# A nanobody against a bacterial clan AA aspartic protease

The target, a bacterial clan AA aspartic protease: MELQGRMDENGQMWLTVTVRGMRGETTIEAMVDSGFTWALALPISIAVPLGLELVDFRPAELADGTIRHFFAFAVTVVIGDREFPTVCLVTEAGTPLLGTLFMQSLGATLTARFAENAVTLSVPDA

The starting nanobody, numbered sequentially along its chain: QVQLVESGGGLVQAGGSLRLSCAASGSSLSILLAGWYRQAPGKQRELVAAIFSSGTAQYADSVKGRFTLSRDNAKNTVYLQMNSLKPEDTAVYYCNVKIDGGYWGQGTQVTVSS

Predicted structure:
């Protein structure tokens, strides 16, 4: 399975995914952030209408090595006809992020072709 | 460092049962999300069941009512009870756990003979 993304003028990589909560789903554009070690971050304006279930409060290490406690919410990421249950942080504001935990969970290969401004996410199958 | 130990696979006749287990060691944090995925020859790896630290579980439609996912937080272990097995359940079953990172098991073969 393969998902086409985009590369912006600053070389940032973006993927379009559908996220589903208990009350609904929405399609978002999320920035791929290899320094984000969780799966998904959503700003509150996107997260609240979805009706996400709180599932944990636990420590996580930030990129600078500091440890902060975060609320984790259950969410499902939908790509094509495939569903991927995962966890989400909710942020006050900002850009939705896809992190390394998401990529690891899928066994995904992220390919960036900077000369072509192209990004693909492939999830290997048989 | 986190290590996963999977067990419980094997050969079983249709209508039979197996119980898979996946034990995580090497972290003081409990499992945040655990799931079982399966891959039959020539097929994509698909979600079978997932359970969050809250106890909330989700199941693929093809296994609802037959498979039960449970967890033992004291042992950092997740169990998949597979009942009323069918030949189409034949696959390699992979445990995936999220603790402080994401970890995959080596896979265990489940073969259901007709």
């Amino acid at each position: 399975m393969e998902l086409q993304g985009r590369m912006d003028e600053n070389g940032q990589m973006w993927l379009t995914v559908t996220v589903r909560g208990m009350r609904g789903e929405t399609t978002i554009e999320a920035m791929v952030d290899s320094g984000f070690t969780w799966a998904l971050a959503l700003p509150i304006s996107i997260a609240v209408p979805l009706g996400l279930e709180l599932v944990d409060f636990r420590p996580a290490e930030l990129a600078d090595g500091t440890i902060r406690h975060f609320f984790a919410f259950a969410v499902t990421v939908v790509i094509g006809d495939r569903e991927f249950p995962t966890v989400c942080l909710v942020t006050e504001a900002g850009t939705p992020l896809l992190g390394t935990l998401f990529m690891q969970s899928l066994g995904a290969t992220l390919t960036a072709r900077f000369a072509e401004n192209a990004v693909t996410l492939s999830v290997p199958d048989a | 460092q986190v290590q996963l130990v999977e067990s419980g696979g094997g050969l079983v006749q249709a209508g039979g049962s197996l119980r898979l287990s996946c034990a995580a060691s090497g972290s003081s944090l409990s499992i945040l999300l655990a799931g079982w995925y399966r891959q039959a020859p020539g097929k994509q790896r698909e979600l079978v069941a997932a359970i969050f630290s809250s106890g909330t579980a989700q199941y693929a439609d093809s296994v609802k009512g037959r498979f039960t996912l449970s967890r033992d937080n004291a042992k950092n272990t997740v169990y998949l009870q597979m009942n009323s097995l069918k030949p189409e359940d034949t696959a390699v079953y992979y445990c995936n756990v999220k603790i402080d990172g994401g970890y995959w098991g080596q896979g265990t073969q489940v073969t259901v003979s007709s």

Every structure and change in binding here was computed from modelled interfaces, not measured.

## CDR1 and CDR3

The first candidate, L33Q+K98I, was predicted to bind better than the starting design and became the incumbent. In CDR1, L33 had rested against target P85 and T86, whereas glutamine hydrogen-bonded to T86 and the backbone of V87. In CDR3, K98 had lain against target L101 and S105, and isoleucine reached W38, V87 and L101, a plausible home for a hydrocarbon side chain. The pose also shifted, so neither mutation could be credited alone.

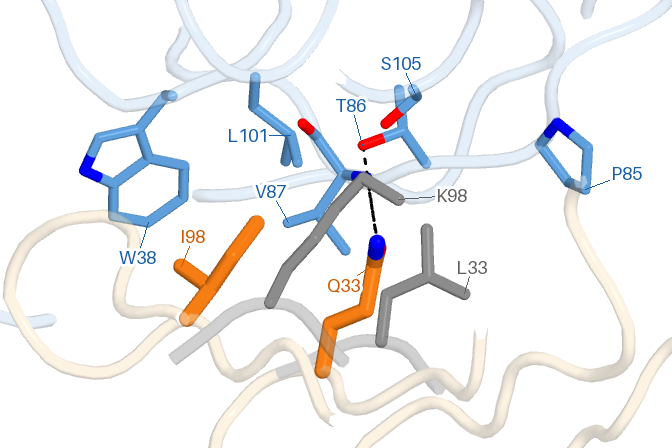
L33Q and K98I near target W38, T86, V87 and L101, with old side chains gray, new ones orange and target residues blue. Each close-up shows one of several predicted models, with close polar atoms joined by dashes; only those that persist from model to model count as bonds in the text.

S30H+S54L scored far below the incumbent. Binder S30 had hydrogen-bonded to target R58 through both backbone and side chain, while S54, in CDR2, only grazed target E53. Both replacements were bulkier, but the model found no reliable pose to show whether either crowded the interface.

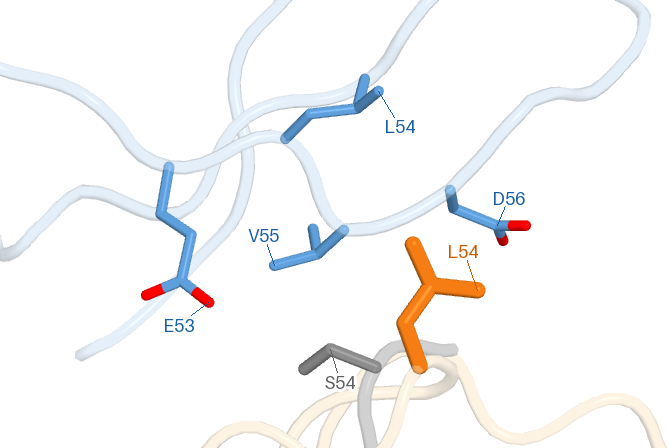
S54L beside target E53, L54, V55 and D56.

With S30E, computed binding stayed about level, and serine was retained. Glutamate might have paired with the positive charge of target R58, yet only the backbone hydrogen bond remained. That suggested the serine's side-chain bond contributed little.

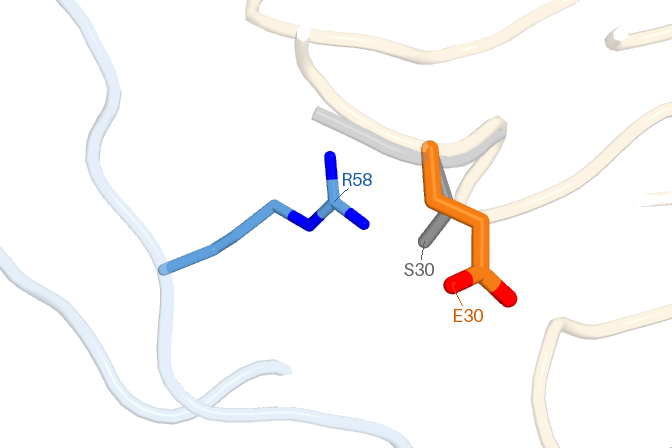
S30E next to target R58.

## CDR2 and CDR3

F52S was predicted to bind far worse. The CDR2 phenylalanine had covered target P85, T86 and V87, and with serine the placement of the nanobody became uncertain. So small and polar a side chain probably left too much of this strand uncovered.

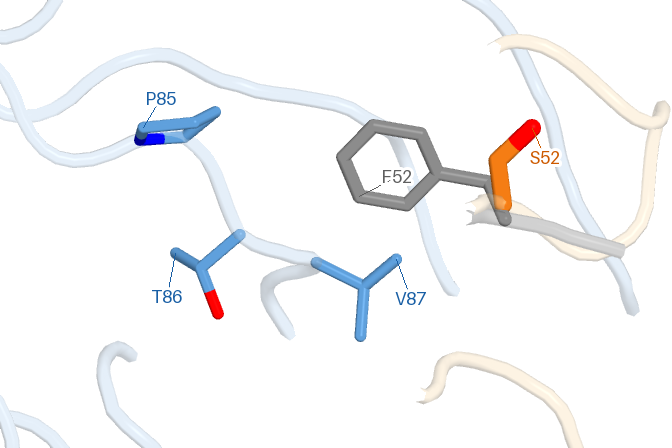
F52S, laid onto the earlier pose, with target P85, T86 and V87.

Computed binding went down sharply for S54K+G102Y. Binder S54 had been at the margin near target E53, and G102 in CDR3 had made a backbone hydrogen bond to target T37. Replacing a glycine can restrict a loop's shape, but with two mutations and no dependable structure, the cause stayed open.

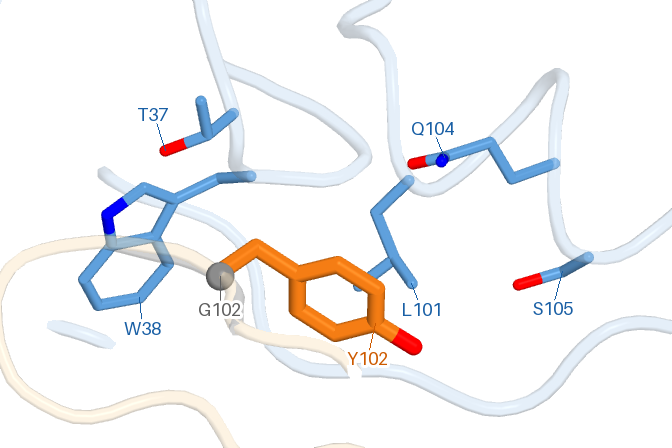
G102Y, laid onto the earlier pose, near target T37, W38, L101 and Q104.

I98F scored below the incumbent. Isoleucine had fitted among target W38, V87 and L101, while the phenylalanine variant could not be docked with confidence. The ring was also hydrophobic, so its size or shape was the likelier problem.

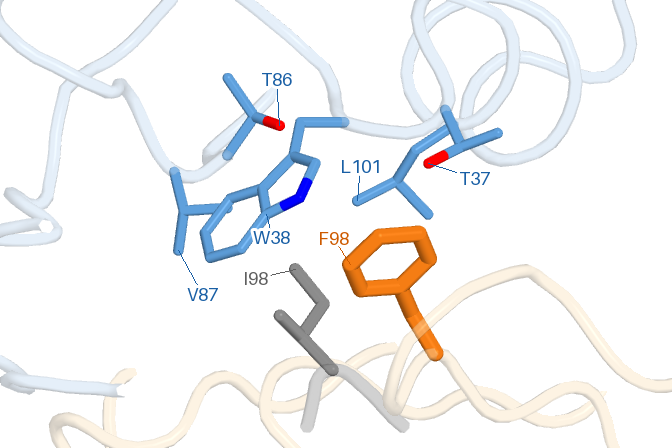
I98F among target W38, V87 and L101.

With F52Y, computed binding went up, and this candidate became the incumbent. Phenylalanine had contacted target P85, T86 and V87. Tyrosine kept T86 and V87, reached V55 and A74, and hydrogen-bonded to the backbone of T86. The likely advantage was a ring that covered nonpolar surface while its hydroxyl satisfied a backbone group.

The pose moved as well. Binder L32 exchanged target V55 for A72, and binder Q33 gave up its hydrogen bonds to T86 and V87 for one to the backbone of P85.

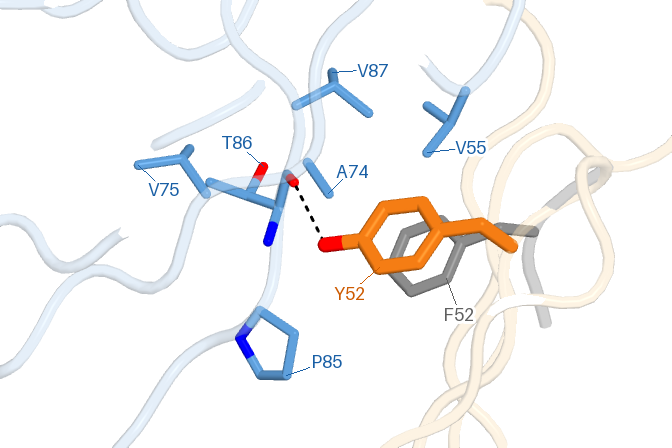
F52Y with target V55, A74, T86 and V87.

## The edges of the CDR loops

G101M was predicted to bind worse. This CDR3 glycine had only brushed target L101 and Q104. Methionine settled against Q104, but binder L32 lost its contact with target W38. The added contact may not have repaid that loss, or the loss of glycine's flexibility.

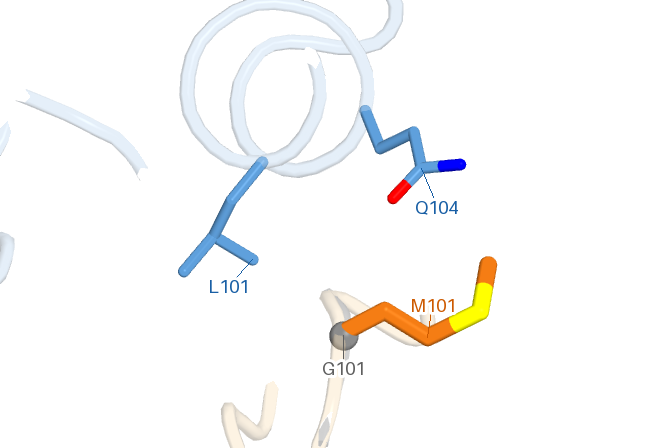
G101M beside target L101 and Q104.

L29M+S54E also scored below the incumbent. In CDR1, L29 had touched target P59, and methionine extended this to R58. In CDR2, S54 had leaned on target V55, whereas glutamate found no lasting partner. The pose shifted, separating binder L32 from target A72 and binder A50 from target P85. Repulsion from the nearby acidic target residues E53 and D56 was one possible cause, though the pair did not isolate it.

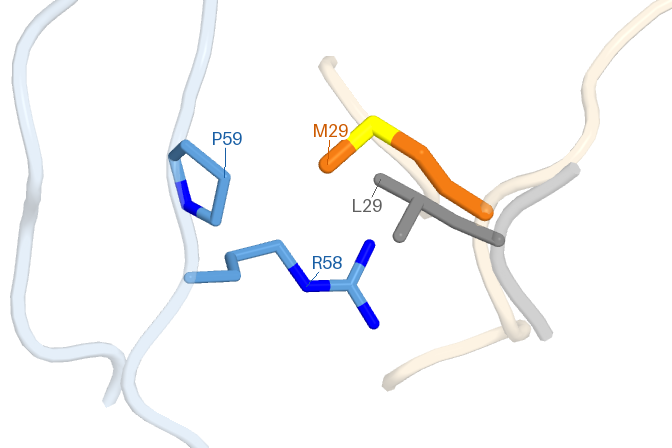
L29M near target R58 and P59, with the old binder laid onto the new pose.

## CDR3 and the target's helix

N96Q+I98T was predicted to bind better and took over as the incumbent. Binder N96 had scarcely reached target S105, and the longer glutamine made only glancing contact with S105 and P85. At position 98, isoleucine had touched target V87 and L101, while threonine kept just L101.

Elsewhere, framework Y37 gained a contact with target F84, binder Q33 lost its bond to the P85 backbone, and binder W104 no longer rested on target S105. These contacts did not readily explain the gain. Threonine, branched like isoleucine but smaller and more polar, may have let the surrounding surfaces settle together.

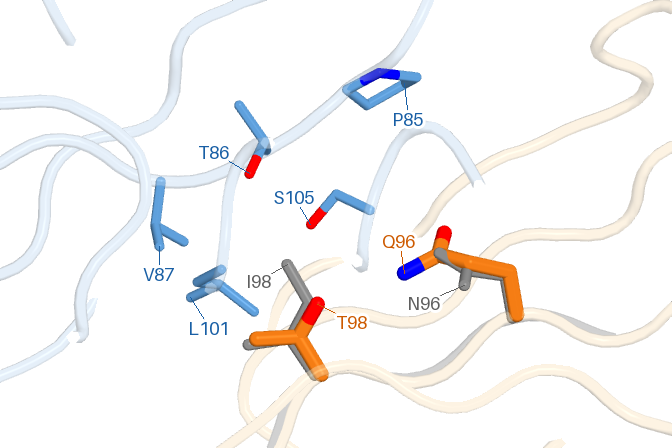
N96Q and I98T near target P85, V87, L101 and S105.

For I99D+G102M, computed binding fell a long way, and no convincing pose emerged. Both original CDR3 residues had hydrogen-bonded through their backbones, I99 to target R58 and G102 to target Q104. Such bonds depend on loop shape, which either mutation could have disturbed. An aspartate near the target's arginine was not enough to rescue the pair.

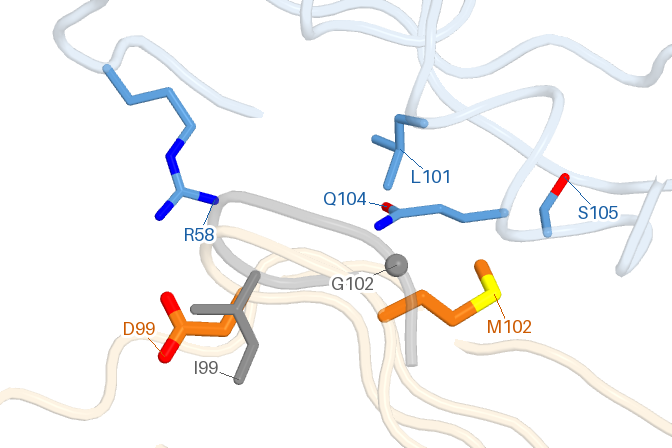
I99D and G102M with target R58, L101, Q104 and S105.

I31W+T98L scored far below the incumbent. In CDR1, I31 had only skimmed target R58, while binder T98 had sat against target L101. Both mutations added hydrophobic bulk, and the modelled complex became unreliable. Crowding at 98 would agree with the phenylalanine result, but the tryptophan could equally have been responsible.

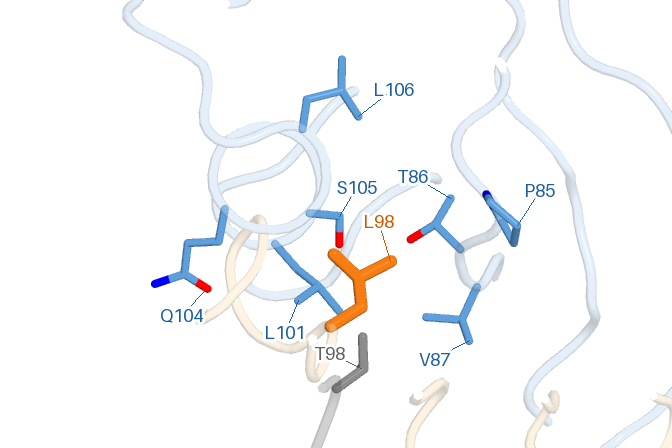
T98L, laid onto the earlier pose, near target V87, L101 and S105.

## Across the target's strands

The double reversion Y52F+Q96N was predicted to bind far worse and gave no trustworthy structure. It removed the hydroxyl of binder Y52, the probable source of its bond to the target T86 backbone, and shortened a glutamine that had only just reached target P85 and S105. The earlier F52Y result made the hydroxyl a reasonable suspect, without excluding a role for position 96.

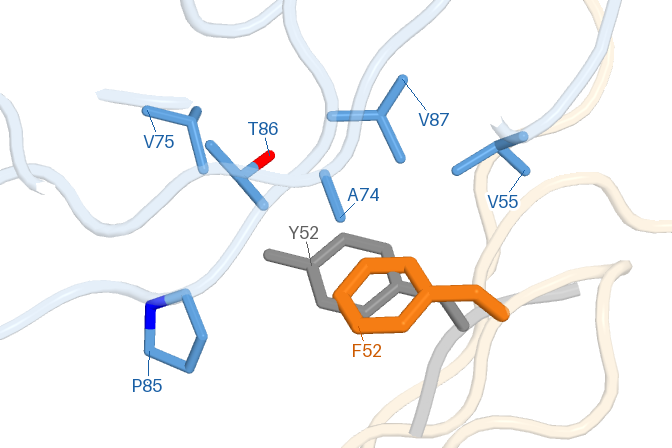
Y52F with target V55, A74, T86 and V87.

Computed binding dropped steeply with I31L+Q58E. Binder I31 had been marginal near target R58, and binder Q58, in CDR2, had lain on target P85. Both mutations roughly preserved size, yet the pose became doubtful. A new negative charge near target E83 might have been unfavorable, although the altered branching at 31 could also have mattered.

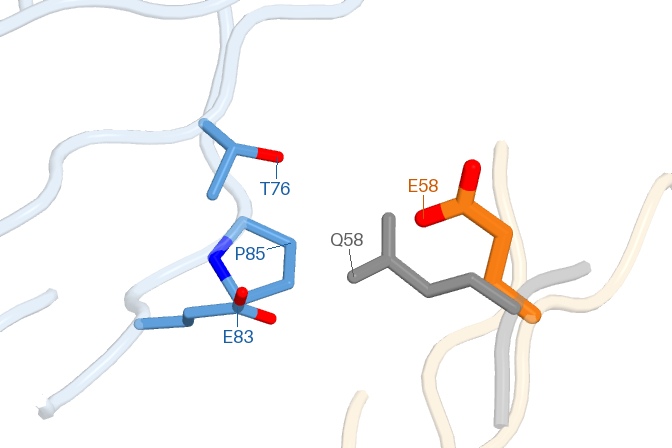
Q58E, laid onto the earlier pose, near target T76, E83 and P85.

Y52V+I99Y scored far below the incumbent, with no well-defined complex. Valine had neither the reach of binder Y52 across target V55, A74, T86 and V87 nor a hydroxyl to offer the T86 backbone. The other mutation put a large ring at binder 99, whose backbone had bonded to target R58. The outcome fitted a need for an aromatic residue at 52 but did not test it separately.

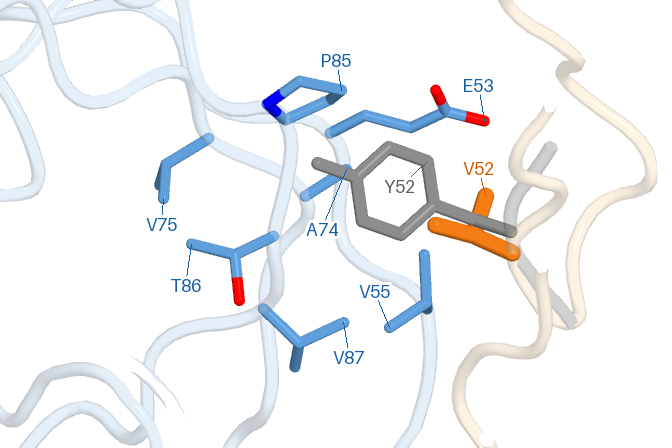
Y52V near target V55, A74, T86 and V87.

L32D+T56S was predicted to bind far worse, and its orientation on the target was unresolved. Binder L32 had nestled among target D56, R58, A72 and V87, so aspartate would have brought a charge close to nonpolar side chains and another acid. Binder T56 had both touched and hydrogen-bonded to target E53, and serine kept the hydroxyl but lacked the methyl group. The leucine's loss looked more disruptive, though that was a judgment from chemistry.

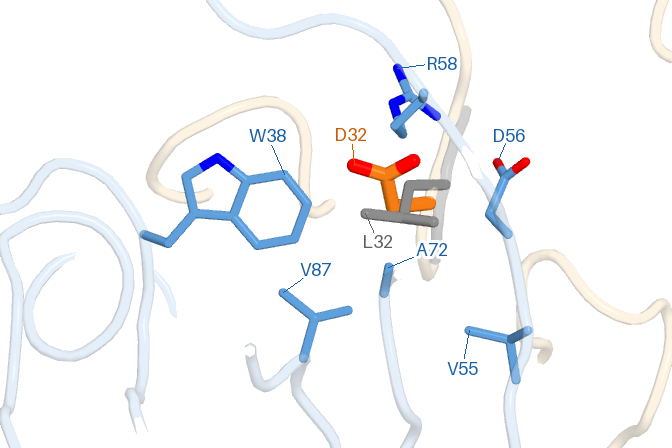
L32D, laid onto the earlier pose, among target D56, R58, A72 and V87.

## Binder position 98

With T98I, computed binding went down markedly. Threonine had contacted only target L101, and isoleucine added W38 and V87. However, binder L32 lost target A72, binder Q39 lost target A126, and binder S53 lost its hydrogen bond to target D56, even as binder S30 and Q33 gained bonds. This single mutation showed that threonine was favored in this background, perhaps because a fuller fit at 98 unsettled contacts elsewhere.

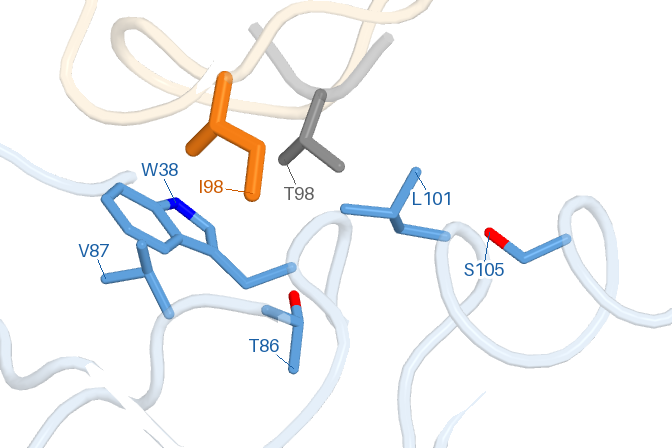
T98I with target W38, V87 and L101.

## What the target asks of a binder

The best design overall was the incumbent established by N96Q+I98T. It carried L33Q+F52Y+N96Q+K98T relative to the start, had a confidently modelled interface, and was predicted to bind far better than the starting nanobody.

Its sequence: QVQLVESGGGLVQAGGSLRLSCAASGSSLSILQAGWYRQAPGKQRELVAAIYSSGTAQYADSVKGRFTLSRDNAKNTVYLQMNSLKPEDTAVYYCQVTIDGGYWGQGTQVTVSS

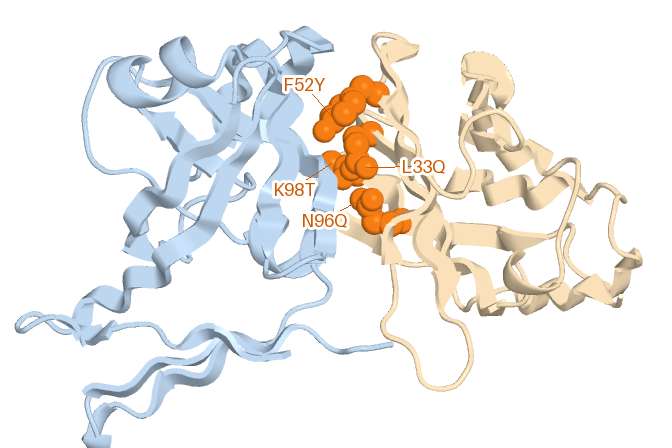
The final complex, with the target pale blue, the binder pale orange and the side chains that differ from the start as orange spheres.

The predictions favored an aromatic side chain at binder 52, best of all tyrosine, covering target V55, A74 and V87 and bonding to the T86 backbone. At 98 they favored a compact threonine against target L101. Leucine at 32 covered the neighboring patch around target A72 and V87. Glutamines at 33 and 96 were carried along, but neither was tested alone.

Around this core, small hydroxyl side chains at binder 53 and 56 bonded to target D56 and E53. The backbones of binder 30 and 99 held target R58, and that of G102 held target Q104. Framework Q39, Q44 and R45 engaged the target's tail at D125 and A126, though they were never varied.

The predictions argued against shrinking 52, enlarging 98 or putting methionine in place of G101. More tentatively, because the mutations came in pairs, they disfavored new acids at 32, 54, 58 and 99 and larger residues at 31, 54 and 102. Extra contacts at one residue were a poor guide, and the favored designs seemed to be those that let the whole interface fit together.